Q: The target is a DUF1330 domain-containing protein from Mycobacteriaceae: MTELPDISGALNDFPADAPVQMVNLLKFKEPDGLDSYLQYGAGVAPLLERAGAKVRYGGSMPAVLLGEEAKPWWDVILIVEYPTPAAFLEMVTSEEYAAVHVHRAAALERGELIATSNWPLTA

The starting binder is a nanobody: EVQLVESGGGLVQPGGSLRLSCAASGRISEHGTLGWYRQAPGKGRELVAGIIAFFNVRGYADSVKGRFTISRDNAKNTLYLQMNSLRPEDTAVYYCAFREPDDDGSAGPTNIYWGQGTLVTVSS

This is the structural model for those sequences.
Amino acid sequence: MTELPDISGALNDFPADAPVQMVNLLKFKEPDGLDSYLQYGAGVAPLLERAGAKVRYGGSMPAVLLGEEAKPWWDVILIVEYPTPAAFLEMVTSEEYAAVHVHRAAALERGELIATSNWPLTA
Amino acid sequence: EVQLVESGGGLVQPGGSLRLSCAASGRISEHGTLGWYRQAPGKGRELVAGIIAFFNVRGYADSVKGRFTISRDNAKNTLYLQMNSLRPEDTAVYYCAFREPDDDGSAGPTNIYWGQGTLVTVSS
């Protein structure tokens, strides 16, 4: 995430006073990408806690059951909930985050970060 | 300071299984990451499997996916690596490692602590 020019614009349509769920789809470089991601994970954890973020789901080893591709392009999905879009933006634009983000960039062959909002499904 | 002690290595035939343990002395931060690395003779050290504690997410090198499982027991302060369907190319010294944020909090560097290693030999 070396460039952030449109992130705040993309979040303008999200409710400002409600949580946002950030979907990370991650493919690690071989052979050392996962190791770089472990370094990022250790460095970013305090920042996530300070931002009030909560990890809602982490998954790996995806398999395509229905789709056009024989297998997913990504290795890991990670869903992180921030209490508001502003909490996310404050963290990712901080100097502290920039210092750890270099390890995330070094880890990934490809990554997507997708913002979503809760869909209140009834029981 | 954290000290890590590996155990469980040994000689095993191809297709066999071993379970490695890594006992930690001292507190393992909830912000840190845990990993198993290996170093085969004449080669560099490579990550085999890792846990990102804060995310509760596990990752594996492609060469071991489906055969190795990393896990931890917080009550025992112990990291495990279950190794199944072992192959001769898995022969290496296996090290556990713990990585945590630097104390000063001002930059992205992390501290990493290593165990002494345990030898795994896969040979018929």

Where do they meet?

A: Mainly along the target's helical stretch from L34 to E49 and the neighbouring strands, which carry V55, G58, V76 and L78. The surface is largely hydrophobic, with acidic residues such as D35, E49 and D75. Numbering is sequential along each chain, not an antibody scheme, and edits always refer to the binder. All structures and changes in binding here are computed, not measured.

Q: What does the first step, F55R with E100L, do?

A: The modelled interface deteriorates sharply. In CDR2, F55 lies against target Y37, L48, V55 and L78, while E100 in CDR3 only grazes target A42. The variant has no reliable placement. A charge probably suits that hydrophobic patch poorly, though the edits cannot be separated.

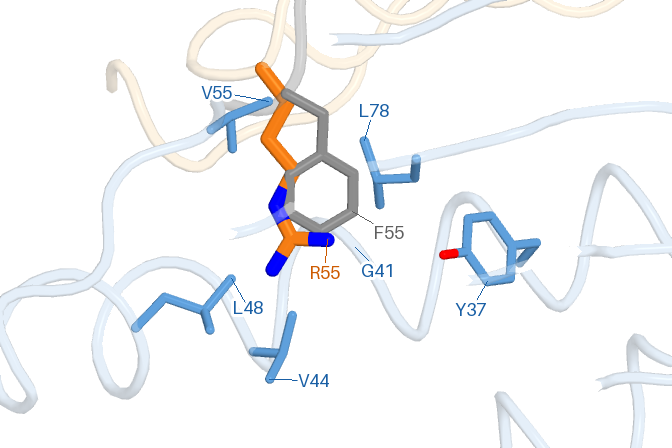
F55R, laid onto the earlier pose, beside target Y37, L48, V55 and L78, with the old side chain gray, the new one orange and the target blue. The close-ups each come from a single predicted structure, whose polar contacts are dashed; the text follows the consensus of the predictions, so the two can differ.

Q: What about G32M with R99S?

A: The pair is predicted to be deleterious. R99 in CDR3 forms a salt bridge with target D35 and lies along Q39 and A42; short, neutral serine merely brushes A42. In CDR1, M32 gains no lasting contact. The lost bridge is a plausible cause.

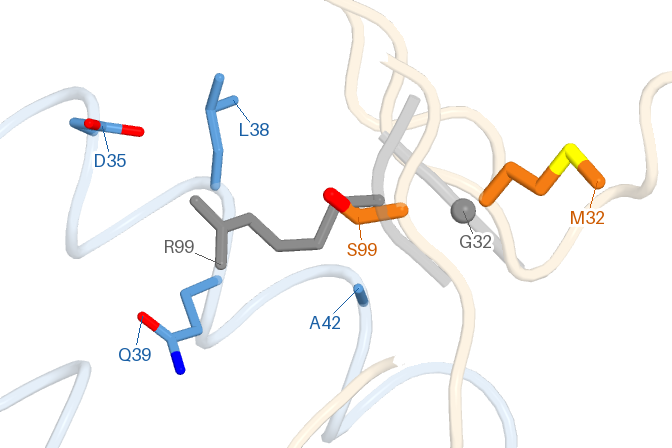
R99S and G32M with target D35, L38, Q39 and A42.

Q: And G50R with F54D, both in CDR2?

A: They are predicted to be strongly deleterious, and the binder's position becomes uncertain. G50 skims target L38, and F54 covers target A45, L48 and E49. Arginine may crowd the leucine, while aspartate would replace a hydrophobic ring with a negative charge near E49.

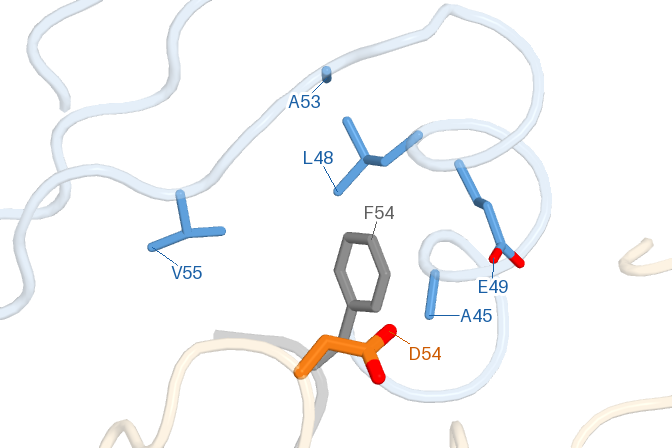
F54D, laid onto the earlier pose, near target A45, L48 and E49.

Q: How do G59Y and A107V fare?

A: The modelled interface deteriorates greatly, with no dependable arrangement. Originally, G59 in CDR2 just reaches target L34, and A107 in CDR3 just reaches target A99. Such faint contacts explain little, though tyrosine may not fit in glycine's space.

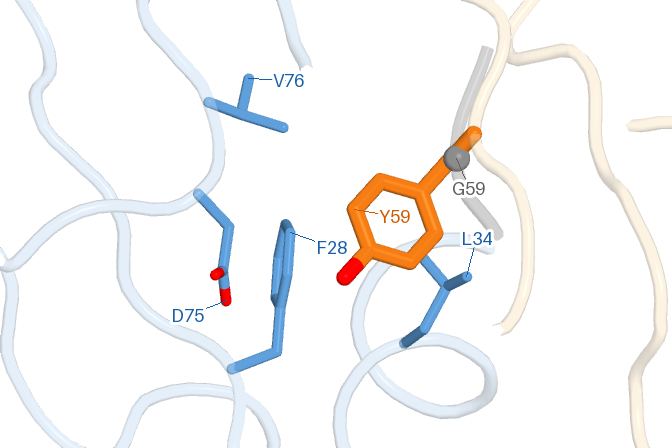
G59Y with target F28, L34, D75 and V76.

Q: What follows from G50Y with F55P?

A: A large deterioration of the modelled interface, again without a trustworthy placement. Tyrosine adds bulk beside target L38. Proline removes the ring that spans target Y37, L48, V55 and L78, and may also distort CDR2.

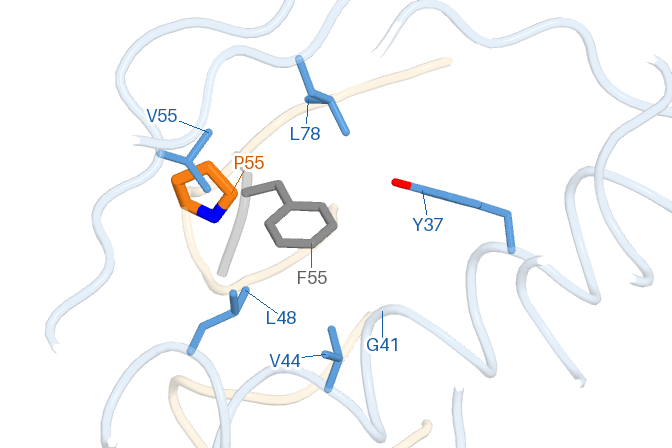
F55P with target Y37, L48, V55 and L78.

Q: And L34P with R99P?

A: These are predicted to be highly deleterious. Binder L34 in CDR1 loses its light touch on target L38, and position 99 loses its contacts, including the bridge to target D35. Binder H31 and P101 also leave target P46, suggesting that the prolines disturb the loops.

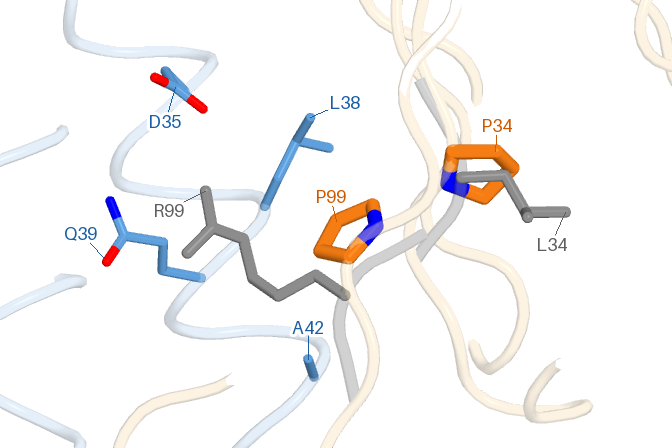
R99P and L34P with target D35, L38, Q39 and A42.

Q: What happens with H31N and G50S?

A: The modelled interface deteriorates severely, and no convincing complex emerges. H31 in CDR1 rests against target A45 and P46 and hydrogen-bonds to E49. Asparagine offers less surface there, and even serine may be too large beside target L38. Either could be responsible.

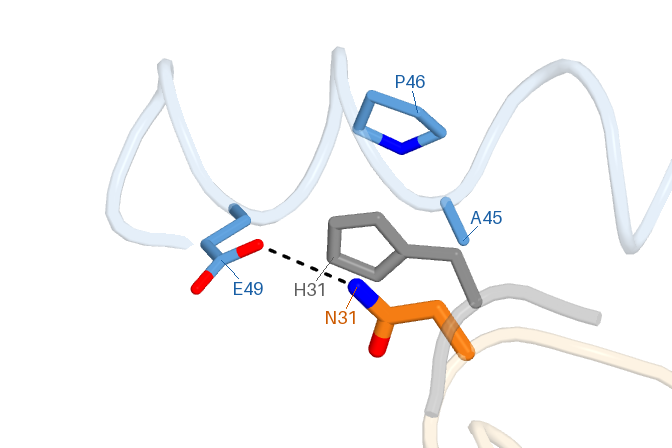
H31N with target A45, P46 and E49.

Q: What of I52Y with F54M, in CDR2?

A: The combination is predicted to be deleterious. Y52 keeps isoleucine's contacts with target Y37 and L38 but misses G41. M54 reaches target A45, L48 and E49 just as phenylalanine does, while binder H31 slips off target P46. The shapes seem to match less well, so the starting design remains the running best.

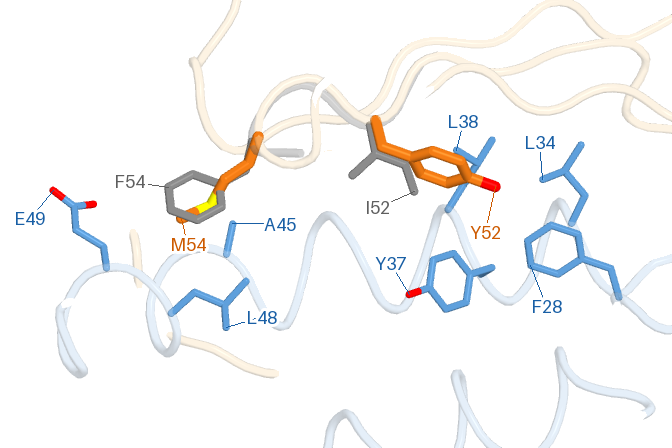
F54M and I52Y with target Y37, L38, A45, L48 and E49.

Q: How about H31F with P109Q?

A: This pair is predicted to be beneficial and becomes the running best. F31 gives up histidine's hydrogen bond to target E49 but lies across A45, P46 and E49, and binder F55 gains target G41. Position 109 in CDR3 has no stable contact before or after. A larger nonpolar ring on the helix is the likelier explanation, though it is not isolated.

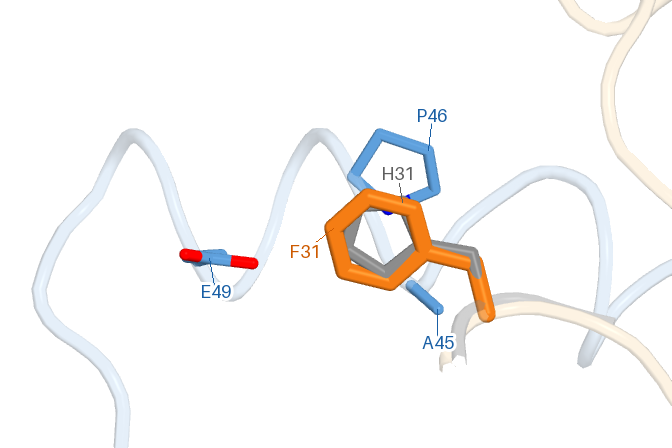
H31F with target A45, P46 and E49.

Q: From there, what do F55I and G108Y do?

A: The modelled interface deteriorates. F55 reaches target Y37, G41, V44, L48, V55 and L78, whereas isoleucine retains only V55. In CDR3, Y108 makes firmer contact with target A99 than glycine does, evidently without compensating. Hydrophobicity alone seems insufficient at position 55.

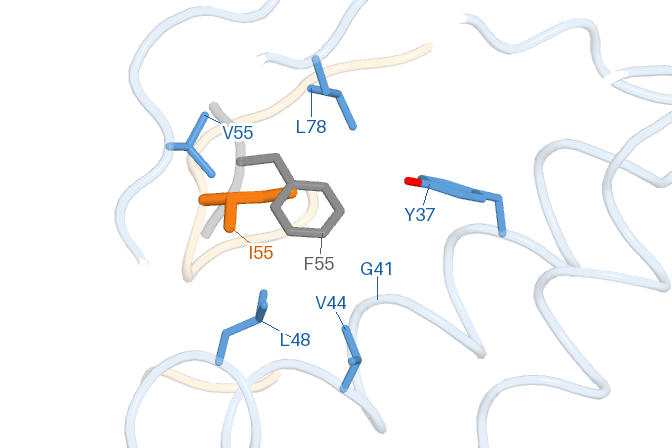
F55I with target Y37, G41, V44, L48, V55 and L78.

Q: And V57I with A107K?

A: The modelled interface improves, and both edits join F31 and Q109 in the running best. In CDR2, I57 keeps valine's contacts with target G58 and V76 and adds Y37, while binder I52 picks up target G41. K107, like alanine, hardly meets the target, so isoleucine's extra carbon is the more probable contributor.

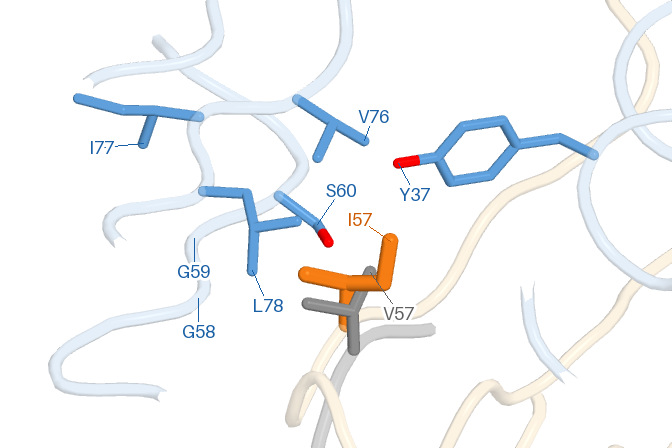
V57I with target Y37, G58 and V76.

Q: What comes of R99I with I112T?

A: They are predicted to be deleterious. I99 touches target L38, Q39 and A42 but cannot form the salt bridge to D35. T112 in CDR3 brushes target Q39, where isoleucine has no lasting contact. Binder T110 gains a hydrogen bond to that glutamine, apparently too little to offset the losses.

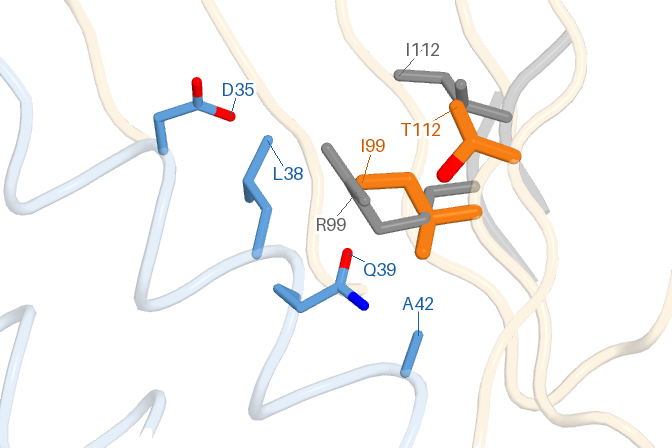
R99I and I112T with target D35, L38, Q39 and A42.

Q: And R99I paired with I57L?

A: The modelled interface deteriorates here too. The bridge to target D35 is again missing, and leucine trades target Y37, G58 and V76 for L78. Binder R58 loses its backbone hydrogen bond to target S60, and binder Y60 leaves target M61. Leucine's different branching may shift CDR2 along the strand.

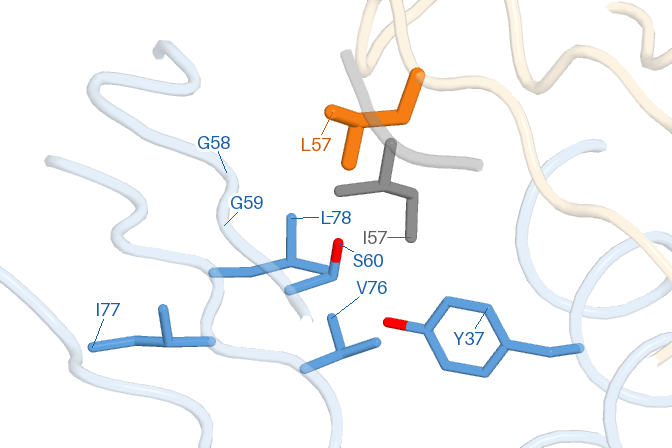
I57L with target Y37, G58, S60, V76 and L78.

Q: What is the effect of T33S with I57D?

A: It is predicted to be strongly deleterious. In CDR1, S33 keeps threonine's hydrogen bond to the backbone of target L38 but loses A42. D57 only grazes target G58, V76 and L78, and the contacts with target S60 and M61 disappear. A carboxylate probably fits this nonpolar surface badly.

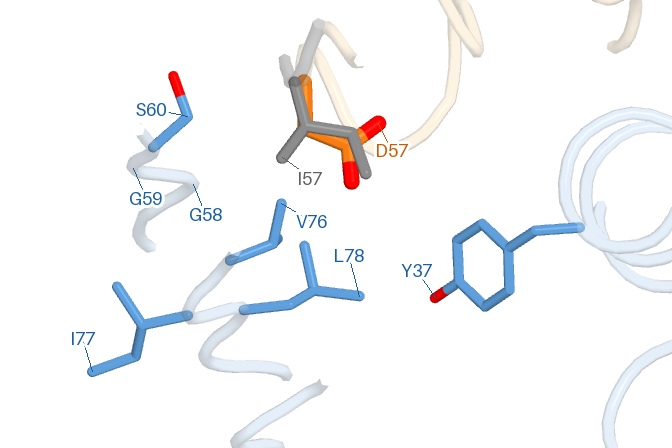
I57D with target Y37, G58, V76 and L78.

Q: How do T33G and F54L turn out?

A: The modelled interface deteriorates greatly. Glycine loses the hydrogen bond and most of the contact with target L38 and A42. L54 keeps target A45 but falls short of L48 and V55. Binder F31, I52 and F55 lose contacts too, as though the smaller side chains loosen the whole fit.

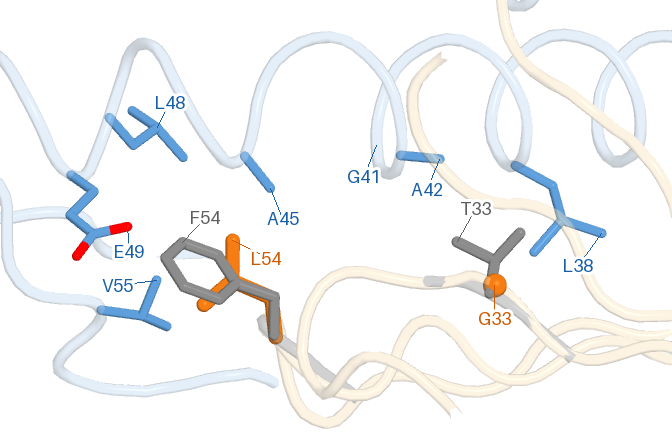
F54L and T33G with target L38, A42, A45, L48 and V55.

Q: What about I52F with T110W?

A: The prediction is strongly deleterious. F52 exchanges target G41 for L34, and W110 in CDR3 adds target Q39 to threonine's contact with A42. However, binder T33 loses its hydrogen bond, and binder F55 and I57 leave target Y37. The added bulk may displace these neighbours.

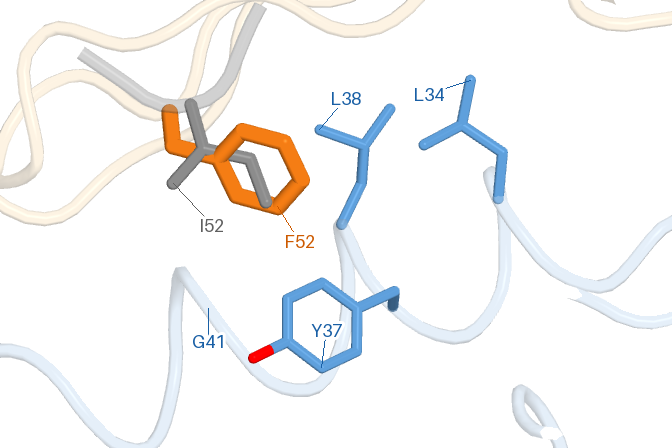
I52F with target L34, Y37, L38 and G41.

Q: And L34Y with G50I?

A: The modelled interface deteriorates sharply. Binder Y34 skims target L38, as leucine does. I50 presses against target L34 and L38, which glycine only brushes, but framework L47 loses target L38. The new side chain seems to displace existing packing.

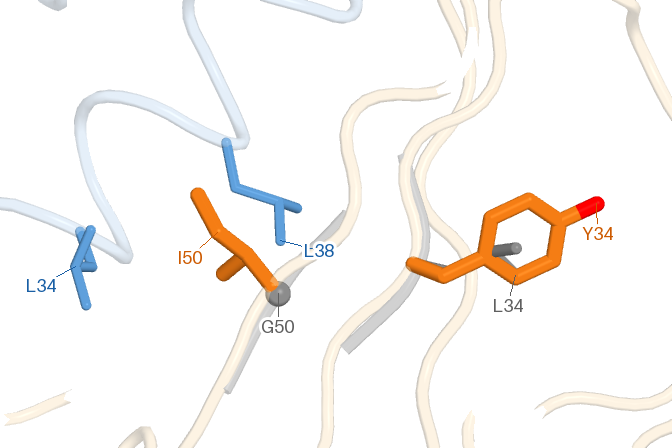
G50I and L34Y with target L34 and L38.

Q: Which design is best overall?

A: The one carrying H31F, V57I, A107K and P109Q. Its modelled interface is confidently placed and greatly improved over the start: EVQLVESGGGLVQPGGSLRLSCAASGRISEFGTLGWYRQAPGKGRELVAGIIAFFNIRGYADSVKGRFTISRDNAKNTLYLQMNSLRPEDTAVYYCAFREPDDDGSKGQTNIYWGQGTLVTVSS

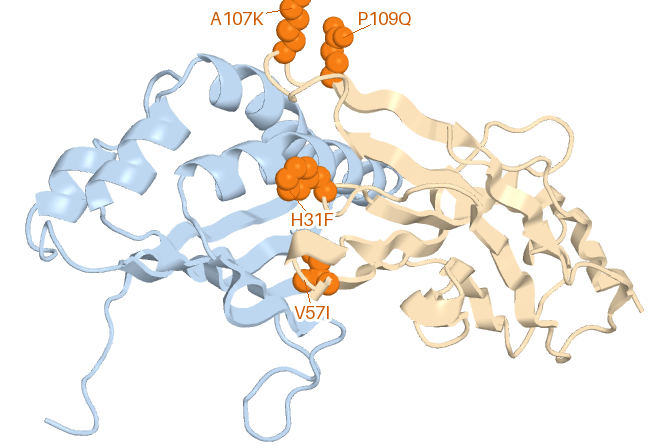
The final complex, target pale blue and binder pale orange, with side chains that differ from the start as orange spheres.

Q: What does this target want from a binder?

A: The predictions favor closely fitted hydrophobic side chains, though paired edits leave each position's share uncertain. Phenylalanine suits binder position 31 over target A45 and P46, position 54 beside L48, and position 55 in the patch between helix and strands. Isoleucine suits positions 52 and 57, both against target Y37.

The favored polar anchors are binder T33, bonded to the backbone of target L38, and binder R99, paired with target D35. From the framework, Y37 and L47 also meet target D35, and K65 pairs with target D75.

The predictions argue against charges at binder positions 54, 55 and 57, smaller side chains at 33, 54 and 55, aromatic rings at 52, prolines at 34, 55 and 99, and losing R99. Glycine is the safest choice at 50, and perhaps at 59.